The target is a glyoxalase/bleomycin resistance protein/dioxygenase superfamily protein from Mycobacteriales.

Target sequence: MKAEDLFHMGIVSDDPSATREQLTALLGYEWGPAIGGPTAVTLPSGEVTLEFGCSYSVSVPRLEVVAAIPGTLWEPVAGSGIHHLGYWSDDIGADTAELVRGGYVVEATRSAGGLPFFAFLRGDNGIRMELVTRAAEPMMQPCWAAQS

Starting minibinder sequence: SKKREKAKEKLIRKIREYLEIFKALNSSFFPNFSEEQKKAARKYALEQLKEEFKDDFSEEEIEKIFKKLQ

Modelled complex:
């Protein structure tokens, strides 16, 4: 995993549509389609199904706006307002192990088709990273395509 | 050679990984992607494979293996 694998910054919002509208009005961000739905994730406490809702910007550097899920790691962040840094990974298992050796703790994982899809990790310095399998990158292209 | 055989095994494994992820995501997270979007995703994946394996195989060899595993 390398610095150039950073492909998005995540924002978690209690009002995602208002957040997107503000970023559009102030900075000219364009947004892809709303995506998500019931998703099984593995937390330290066990497996849970959460209702995800998110949108990626068409504009780069890419943002992701995620609807808050109270009581989970997906809550708005005080201060900077940035919830996570999203990186492509060619081997989520290996990259997770390396981050854990660096003092990061796994907060959540998801599999798709029996393969690792994402992992969320947080360090003692407060940095939260999302690793996403590069195998999903081709299928994710419509997430940041301009809506017609 | 043993190096080239190992690279081919890696290429086949990566193609199968793309296909499993496409199937899972198309059915559960992106159920309404058009056939044009799915075709574009496959083309994108092929281009990534060509770049990753350019020192091991020609583009034509990569395309042949990719199509065979579809």
């Amino acid at each position: 995993m390398k610095a150039e694998d950073l492909f998005h910054m995540g924002i978690v919002s209690d009002d995602p549509s208002a957040t997107r509208e503000q970023l559009t009005a102030l900075l000219g961000y364009e947004w892809g389609p709303a995506i998500g739905g019931p998703t099984a994730v593995t937390l330290p406490s066990g497996e849970v199904t959460l209702e995800f809702g998110c949108s990626y910007s068409v504009s780069v550097p890419r943002l992701e706006v995620v609807a808050a899920i109270p009581g989970t790691l997906w809550e708005p962040v005080a201060g900077s307002g940035i919830h996570h840094l999203g990186y492509w990974s060619d081997d989520i298992g290996a990259d997770t192990a390396e981050l854990v050796r660096g003092g990061y703790v796994v907060e959540a994982t998801r599999s798709a088709g029996g393969l690792p899809f994402f992992a969320f990790l947080r360090g003692d310095n407060g940095i939260r990273m999302e690793l996403v399998t590069r195998a999903a990158e081709p299928m994710m292209q419509p997430c940041w395509a301009a809506q017609s | 050679s043993k190096k080239r055989e190992k690279a081919k095994e890696k290429l086949i494994r990566k193609i199968r990984e793309y296909l499993e992820i496409f199937k899972a995501l198309n059915s559960s997270f992106f159920p309404n992607f058009s056939e044009e979007q799915k075709k574009a995703a496959r083309k994108y994946a092929l281009e990534q494979l060509k770049e990753e394996f350019k020192d091991d195989f020609s583009e034509e060899e990569i395309e042949k293996i990719f199509k065979k595993l579809q």

All structures and binding effects here are predicted by computer, and none has been measured.

What happens when the binder has leucine in place of Phe22, methionine in place of Phe29 and arginine in place of Ala41? Phe22 and Ala41, on separate helices, touch the target's Met139, while loop residue Phe29 lies against its Ile35 and Gly36.

Predicted affinity falls sharply, and no reliable bound structure emerges. Arginine may crowd the space beside Met139, though any of the changes could be responsible.

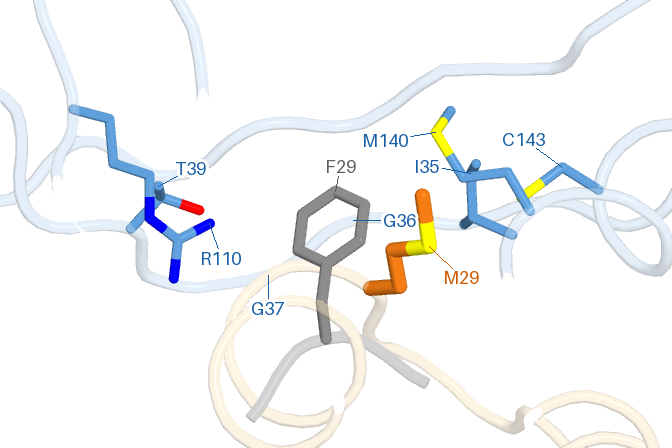
Methionine in place of Phe29 near the target's Ile35 and Gly36, with the old side chain gray, the new one orange and target residues blue. The close-ups each come from a single predicted structure, whose polar contacts are dashed; the text follows the consensus of the predictions, so the two can differ.

How does the starting design fare with glycine in place of Phe29, leucine in place of Phe30 and alanine in place of Tyr44? Besides Phe29's contacts, the loop reaches the target's Ile35, Met139, Met140 and Cys143 through Phe30. Tyr44, on the second helix, hydrogen-bonds to target Glu137 and touches Pro138 and Gln141.

Predicted affinity falls. The loop shifts, with Gly29 bonding to the backbone of target Pro38 and Leu30 moving to Gly36, Thr39 and Phe52. Ala44 keeps only Gln141. Leaving the hydrophobic patch around Met139 probably costs the loop.

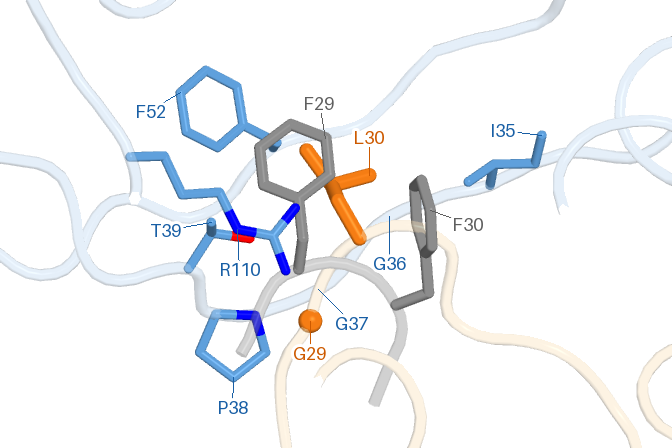
Leucine and glycine in place of Phe30 and Phe29 near target Gly36 and Pro38, with the old binder overlaid on the new pose.

What about glutamine in place of Phe29, tryptophan in place of Phe33 and lysine in place of Tyr44? Phe29 and Tyr44 sit as before, and Phe33, in the loop, touches the target's Met139 and Pro142.

There is a large rise in predicted affinity, making this the running best. Gln29 hydrogen-bonds to target Arg110, and Lys44 to Gln141. Trp33 extends to Cys143 and bonds to Met139's backbone, which phenylalanine's ring cannot do. The added polar contacts may share the credit.

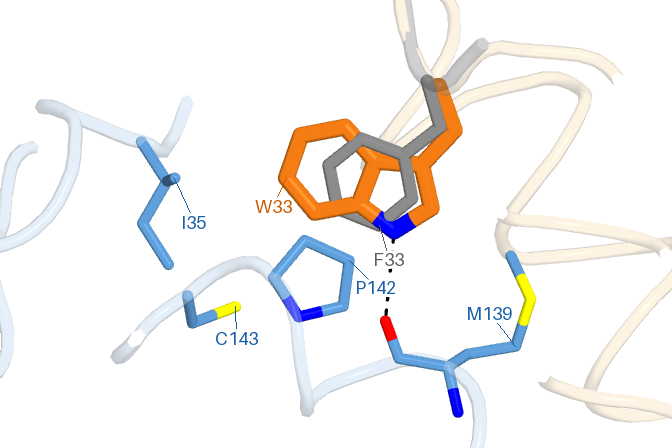
Tryptophan in place of Phe33, with target Met139, Pro142 and Cys143.

Suppose the running best takes valine in place of Glu17, histidine in place of Phe22 and glycine in place of Ala41? Glu17, on the first helix, touches the target's Leu115 and Ala135 and hydrogen-bonds to Thr133. The other two meet Pro138 and Met139.

Predicted affinity falls steeply. Val17 retains only Leu115, His22 only Met139, and Gly41 hardly reaches the target. Thinner hydrophobic cover around Met139 is a plausible cause.

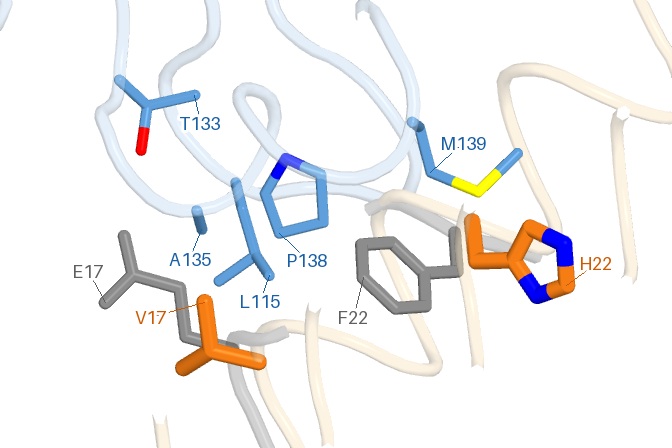
Valine and histidine in place of Glu17 and Phe22, with target Leu115 and Met139.

What comes of aspartate in place of Ala24, arginine in place of Pro31 and methionine in place of Ala45? Ala24 rests on the target's Ala112, Pro31 has no lasting contact, and Ala45 grazes Pro138.

Predicted affinity rises, and these changes join the running best. Asp24 forms a salt bridge with target Arg110 and bonds to Gly113's backbone. Arg31 lies on Pro38 and pairs with Glu51, while Met45 reaches Met139. Complementary charges and fuller packing may both help.

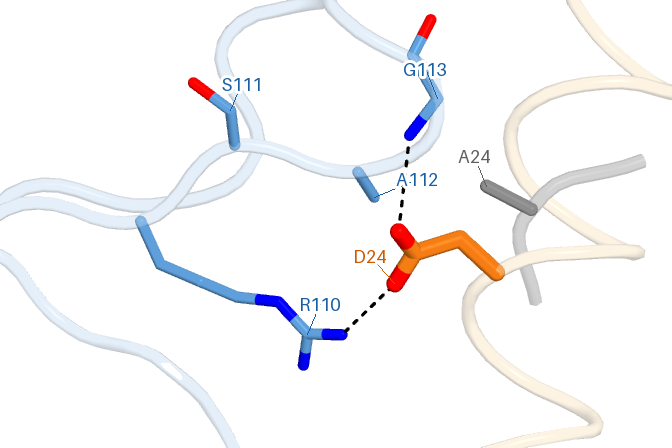
Aspartate in place of Ala24, with target Arg110, Ala112 and Gly113.

What follows from aspartate in place of Glu20, glutamine in place of Ile21 and tyrosine in place of Phe30? Glu20 brushes the target's Gly113, Ile21 nestles against Leu115, Phe117 and Met139, and Phe30 covers Met139, Met140 and Cys143.

The fall in predicted affinity is large. Asp20 stays peripheral. Gln21 bonds to the target backbone but loses Phe117, and Tyr30 loses Met139. Polar groups seem poorly suited to these greasy sites.

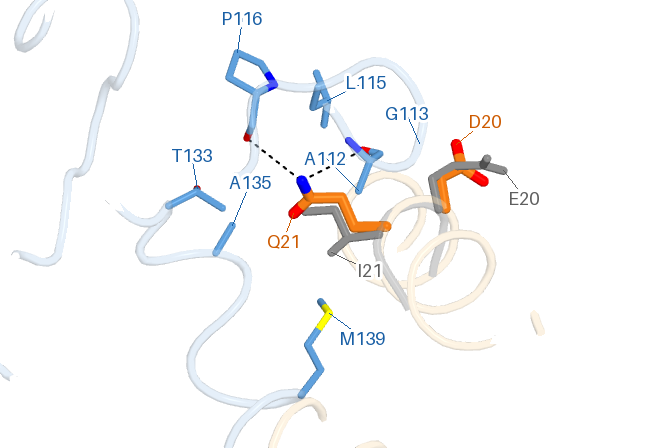
Glutamine and aspartate in place of Ile21 and Glu20, with target Ala112, Gly113 and Leu115.

And tyrosine in place of Phe30, with methionine in place of Arg31 and tyrosine in place of Gln37? Phe30 and Arg31 hold the contacts just described, while Gln37, on the second helix, skims the target's Pro33 and Pro142.

Predicted affinity falls a long way. Tyr37 settles on Pro142, but the loop rearranges: Tyr30 bonds through its backbone to target Gly36, and Met31 moves to Ile35 and Cys143. Losing both Phe30's packing and the Glu51 salt bridge may explain it.

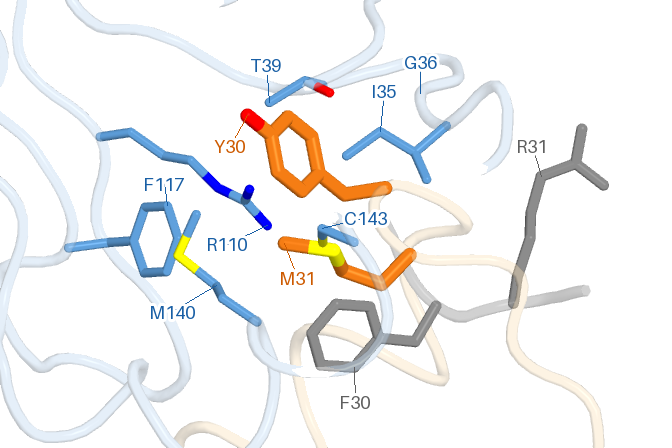
Tyrosine and methionine in place of Phe30 and Arg31 near target Ile35 and Cys143, with the old binder overlaid on the new pose.

What is the effect of isoleucine in place of Glu17, alanine in place of Asp24 and leucine in place of Phe30? These positions contact the target's Leu115 and Ala135, its Arg110 to Gly113 stretch, and its Met139 patch, respectively.

Predicted affinity falls heavily. Ile17 touches only Leu115, Ala24 only Ala112, and Leu30 only Ile35. Alanine cannot make aspartate's polar bonds, and leucine apparently cannot stand in for the ring.

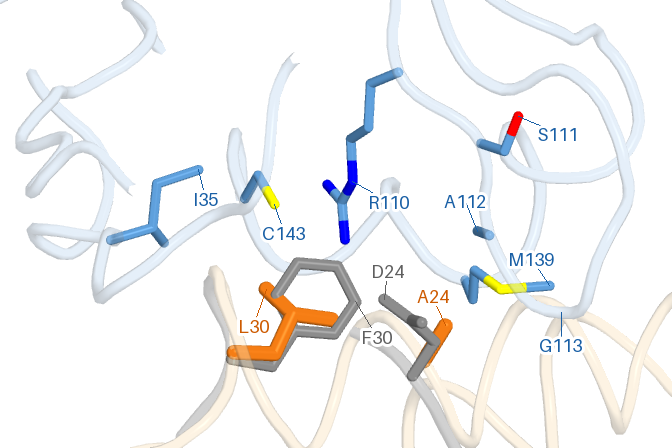
Alanine and leucine in place of Asp24 and Phe30, with target Arg110, Ala112 and Ile35.

How about leucine in place of both Glu17 and Tyr18, and aspartate in place of Glu20? Glu17 meets the target's Leu115 and Ala135, Tyr18 meets Ala135 and Met139, and Glu20 skirts Gly113.

Predicted affinity holds about level, so the running best stays. Leu17 keeps Leu115, Leu18 keeps both of tyrosine's partners, and Asp20 rests on Gly113. These positions appear to have some latitude. Asp24's salt bridge disappears, suggesting it is not indispensable.

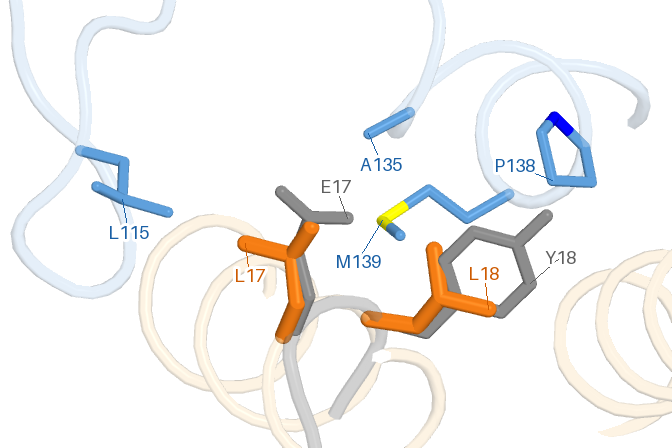
Leucine in place of Tyr18 and Glu17, with target Leu115, Ala135 and Met139.

What if there is tryptophan in place of Glu17, glycine in place of Phe22 and aspartate in place of Ser28? Glu17 lies by the target's Leu115, Phe22 by Met139, and Ser28, in the loop, hydrogen-bonds to Arg110.

Predicted affinity falls drastically, with no dependable placement for the binder. Glycine removes a ring from the interface and may weaken the helix, but without a structure the cause is uncertain.

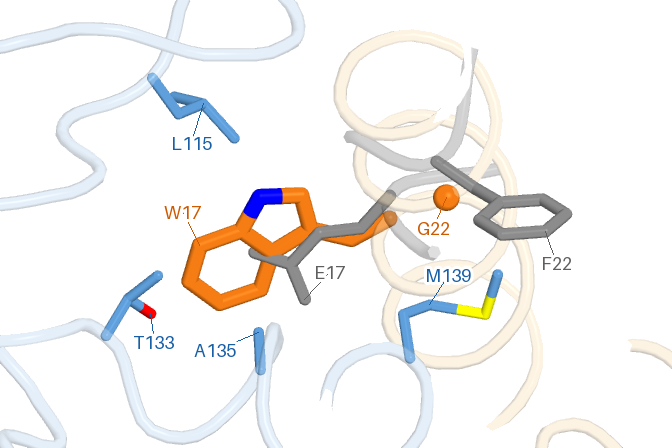
Tryptophan and glycine in place of Glu17 and Phe22, with target Leu115 and Met139.

Where do phenylalanine in place of Tyr18, valine in place of Trp33 and glutamate in place of Met45 lead? Tyr18 and Met45 both touch the target's Met139, Tyr18 also reaches Ala135, and Trp33 now spans Ile35, Pro142 and Cys143.

They bring a steep fall in predicted affinity. Phe18 keeps only Met139, Val33 scarcely reaches Ile35, and Glu45 touches Pro138 instead of Met139. Valine is probably too small, and glutamate too polar, for this surface.

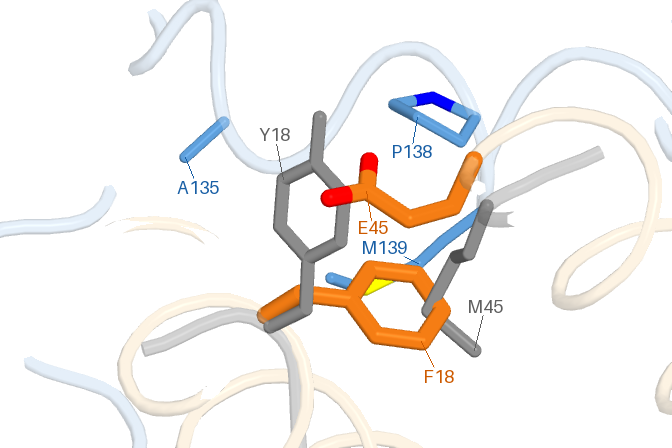
Phenylalanine and glutamate in place of Tyr18 and Met45, with target Ala135, Pro138 and Met139.

How does the binder respond to asparagine in place of Ile21, valine in place of Ala41 and phenylalanine in place of Met45? All three original residues contact the target's Met139, with Ile21 also on Leu115 and Phe117, and Ala41 on Pro142.

Predicted affinity falls sharply, and the complex cannot be modelled with confidence. A polar group at 21 or crowding along the second helix could be to blame.

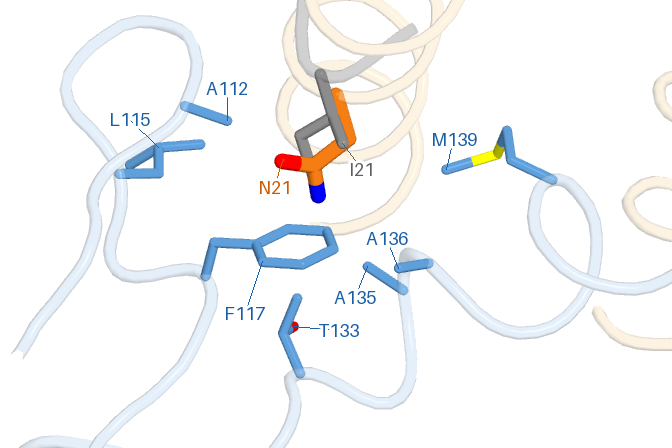
Asparagine in place of Ile21, with target Leu115, Phe117 and Met139.

What results from tryptophan in place of both Tyr18 and Gln29, and leucine in place of Phe30? Tyr18 and Phe30 flank the target's Met139, and Gln29 hydrogen-bonds to Arg110 and, backbone to backbone, to Gly36.

The design's predicted affinity falls. Trp18 adds target Pro138, and Trp29 spreads over Ile35, Phe117 and Phe118 but gives up Arg110. Leu30 makes only glancing contact, a loss the larger rings evidently do not offset.

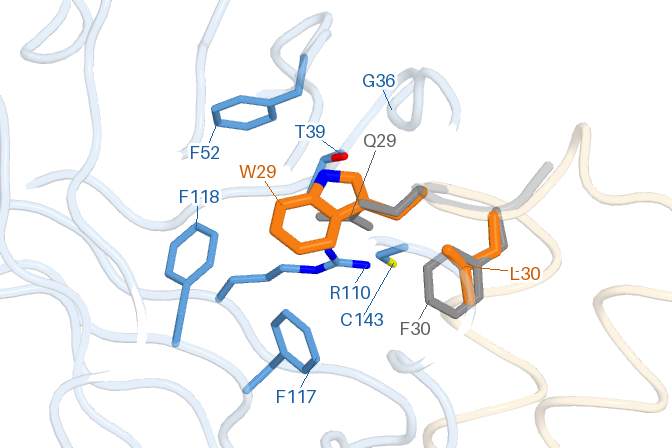
Tryptophan and leucine in place of Gln29 and Phe30, with target Gly36, Phe117 and Cys143.

What about methionine in place of both Gln29 and Phe30, and leucine in place of Met45? Gln29 engages the target's Gly36 and Arg110, Phe30 its Met139, Met140 and Cys143, and Met45 its Met139.

A large fall in predicted affinity follows. Met29 finds Ile35 and Met140 but loses Arg110, Met30 retains only Met139, and Leu45 just grazes Pro138. Hydrophobicity alone seems insufficient without the right shape and reach.

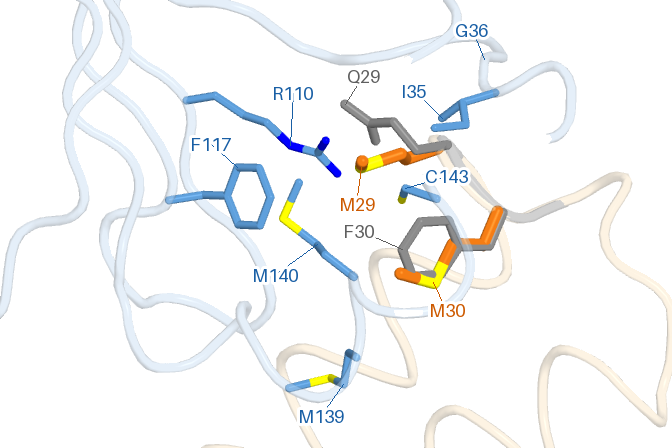
Methionine in place of Gln29 and Phe30, with target Ile35, Met139 and Met140.

What happens with aspartate in place of Glu17, alanine in place of Lys44 and glutamine in place of Lys50? Glu17 touches the target's Leu115 and Ala135, Lys44 touches Pro138 and Gln141, and Lys50 has no stable contact.

Predicted affinity rises, and this becomes the running best. Asp17 keeps Leu115, Ala44 keeps both partners, and Gln50 stays off the interface, so the contacts do not explain the gain. Ala44 also appeared in an earlier design that lost ground, perhaps because of its loop changes.

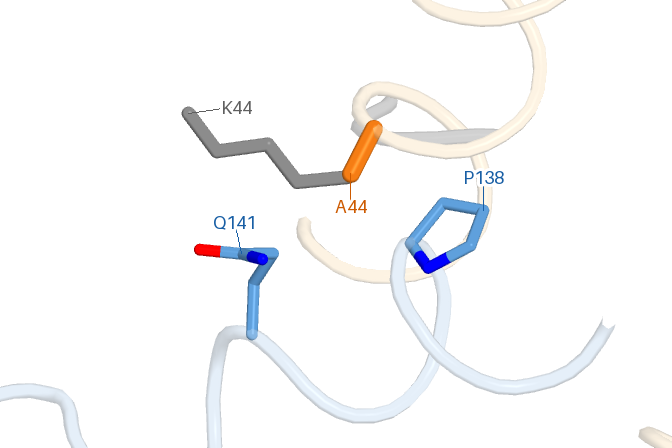
Alanine in place of Lys44, with target Pro138 and Gln141.

How do lysine in place of Glu20, valine in place of Ile21 and aspartate in place of Gln37 play out? Glu20 lightly touches the target's Gly113, Gln37 its Pro33 and Pro142, while Ile21 sits against Leu115, Phe117 and Met139.

Predicted affinity falls substantially. Lys20 rests on Gly113, Asp37 on Pro142, and Val21 keeps isoleucine's partners and adds Ala112. Elsewhere, Tyr18 loses Met139 and Phe30 loses Met140. The shorter valine may loosen the fit, though the altered charges could also matter.

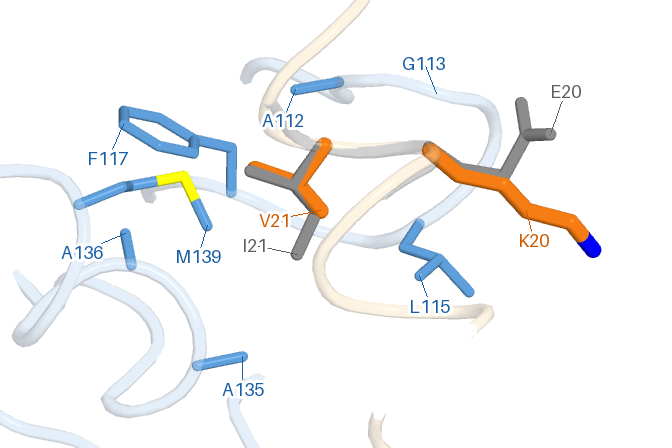
Lysine and valine in place of Glu20 and Ile21, with target Gly113, Leu115 and Met139.

The best design overall carries Asp17, Asp24, Gln29, Arg31, Trp33, Ala44, Met45 and Gln50. Its predicted affinity is far above the starting design's, and its interface is modelled with confidence.

Final sequence: SKKREKAKEKLIRKIRDYLEIFKDLNSSQFRNWSEEQKKAARKAMLEQLQEEFKDDFSEEEIEKIFKKLQ

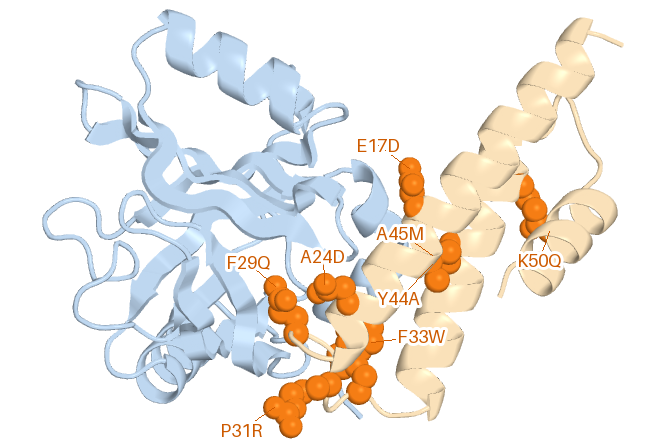
The whole final complex, with the target pale blue, the binder pale orange and side chains that differ from the start as orange spheres.

The predictions favor a hydrophobic collar around the target's Met139, made by binder Tyr18, Ile21, Phe22, Leu25, Phe30, a small Ala41 and a long, flexible Met45, with a broad Trp33 over target Pro142 and Cys143. Beside it, they favor polar partners for target Arg110, namely Asp24, Ser28 and Gln29, and Arg31 against target Pro38. Binder positions 17, 18, 20 and 44 allow some variation.

The predictions argue against polar or shorter residues at 21, losing the phenylalanine at 22 or 30, shrinking Trp33, and replacing Ala41 or Met45. Because changes always came in groups, each of these preferences is an inference from combinations.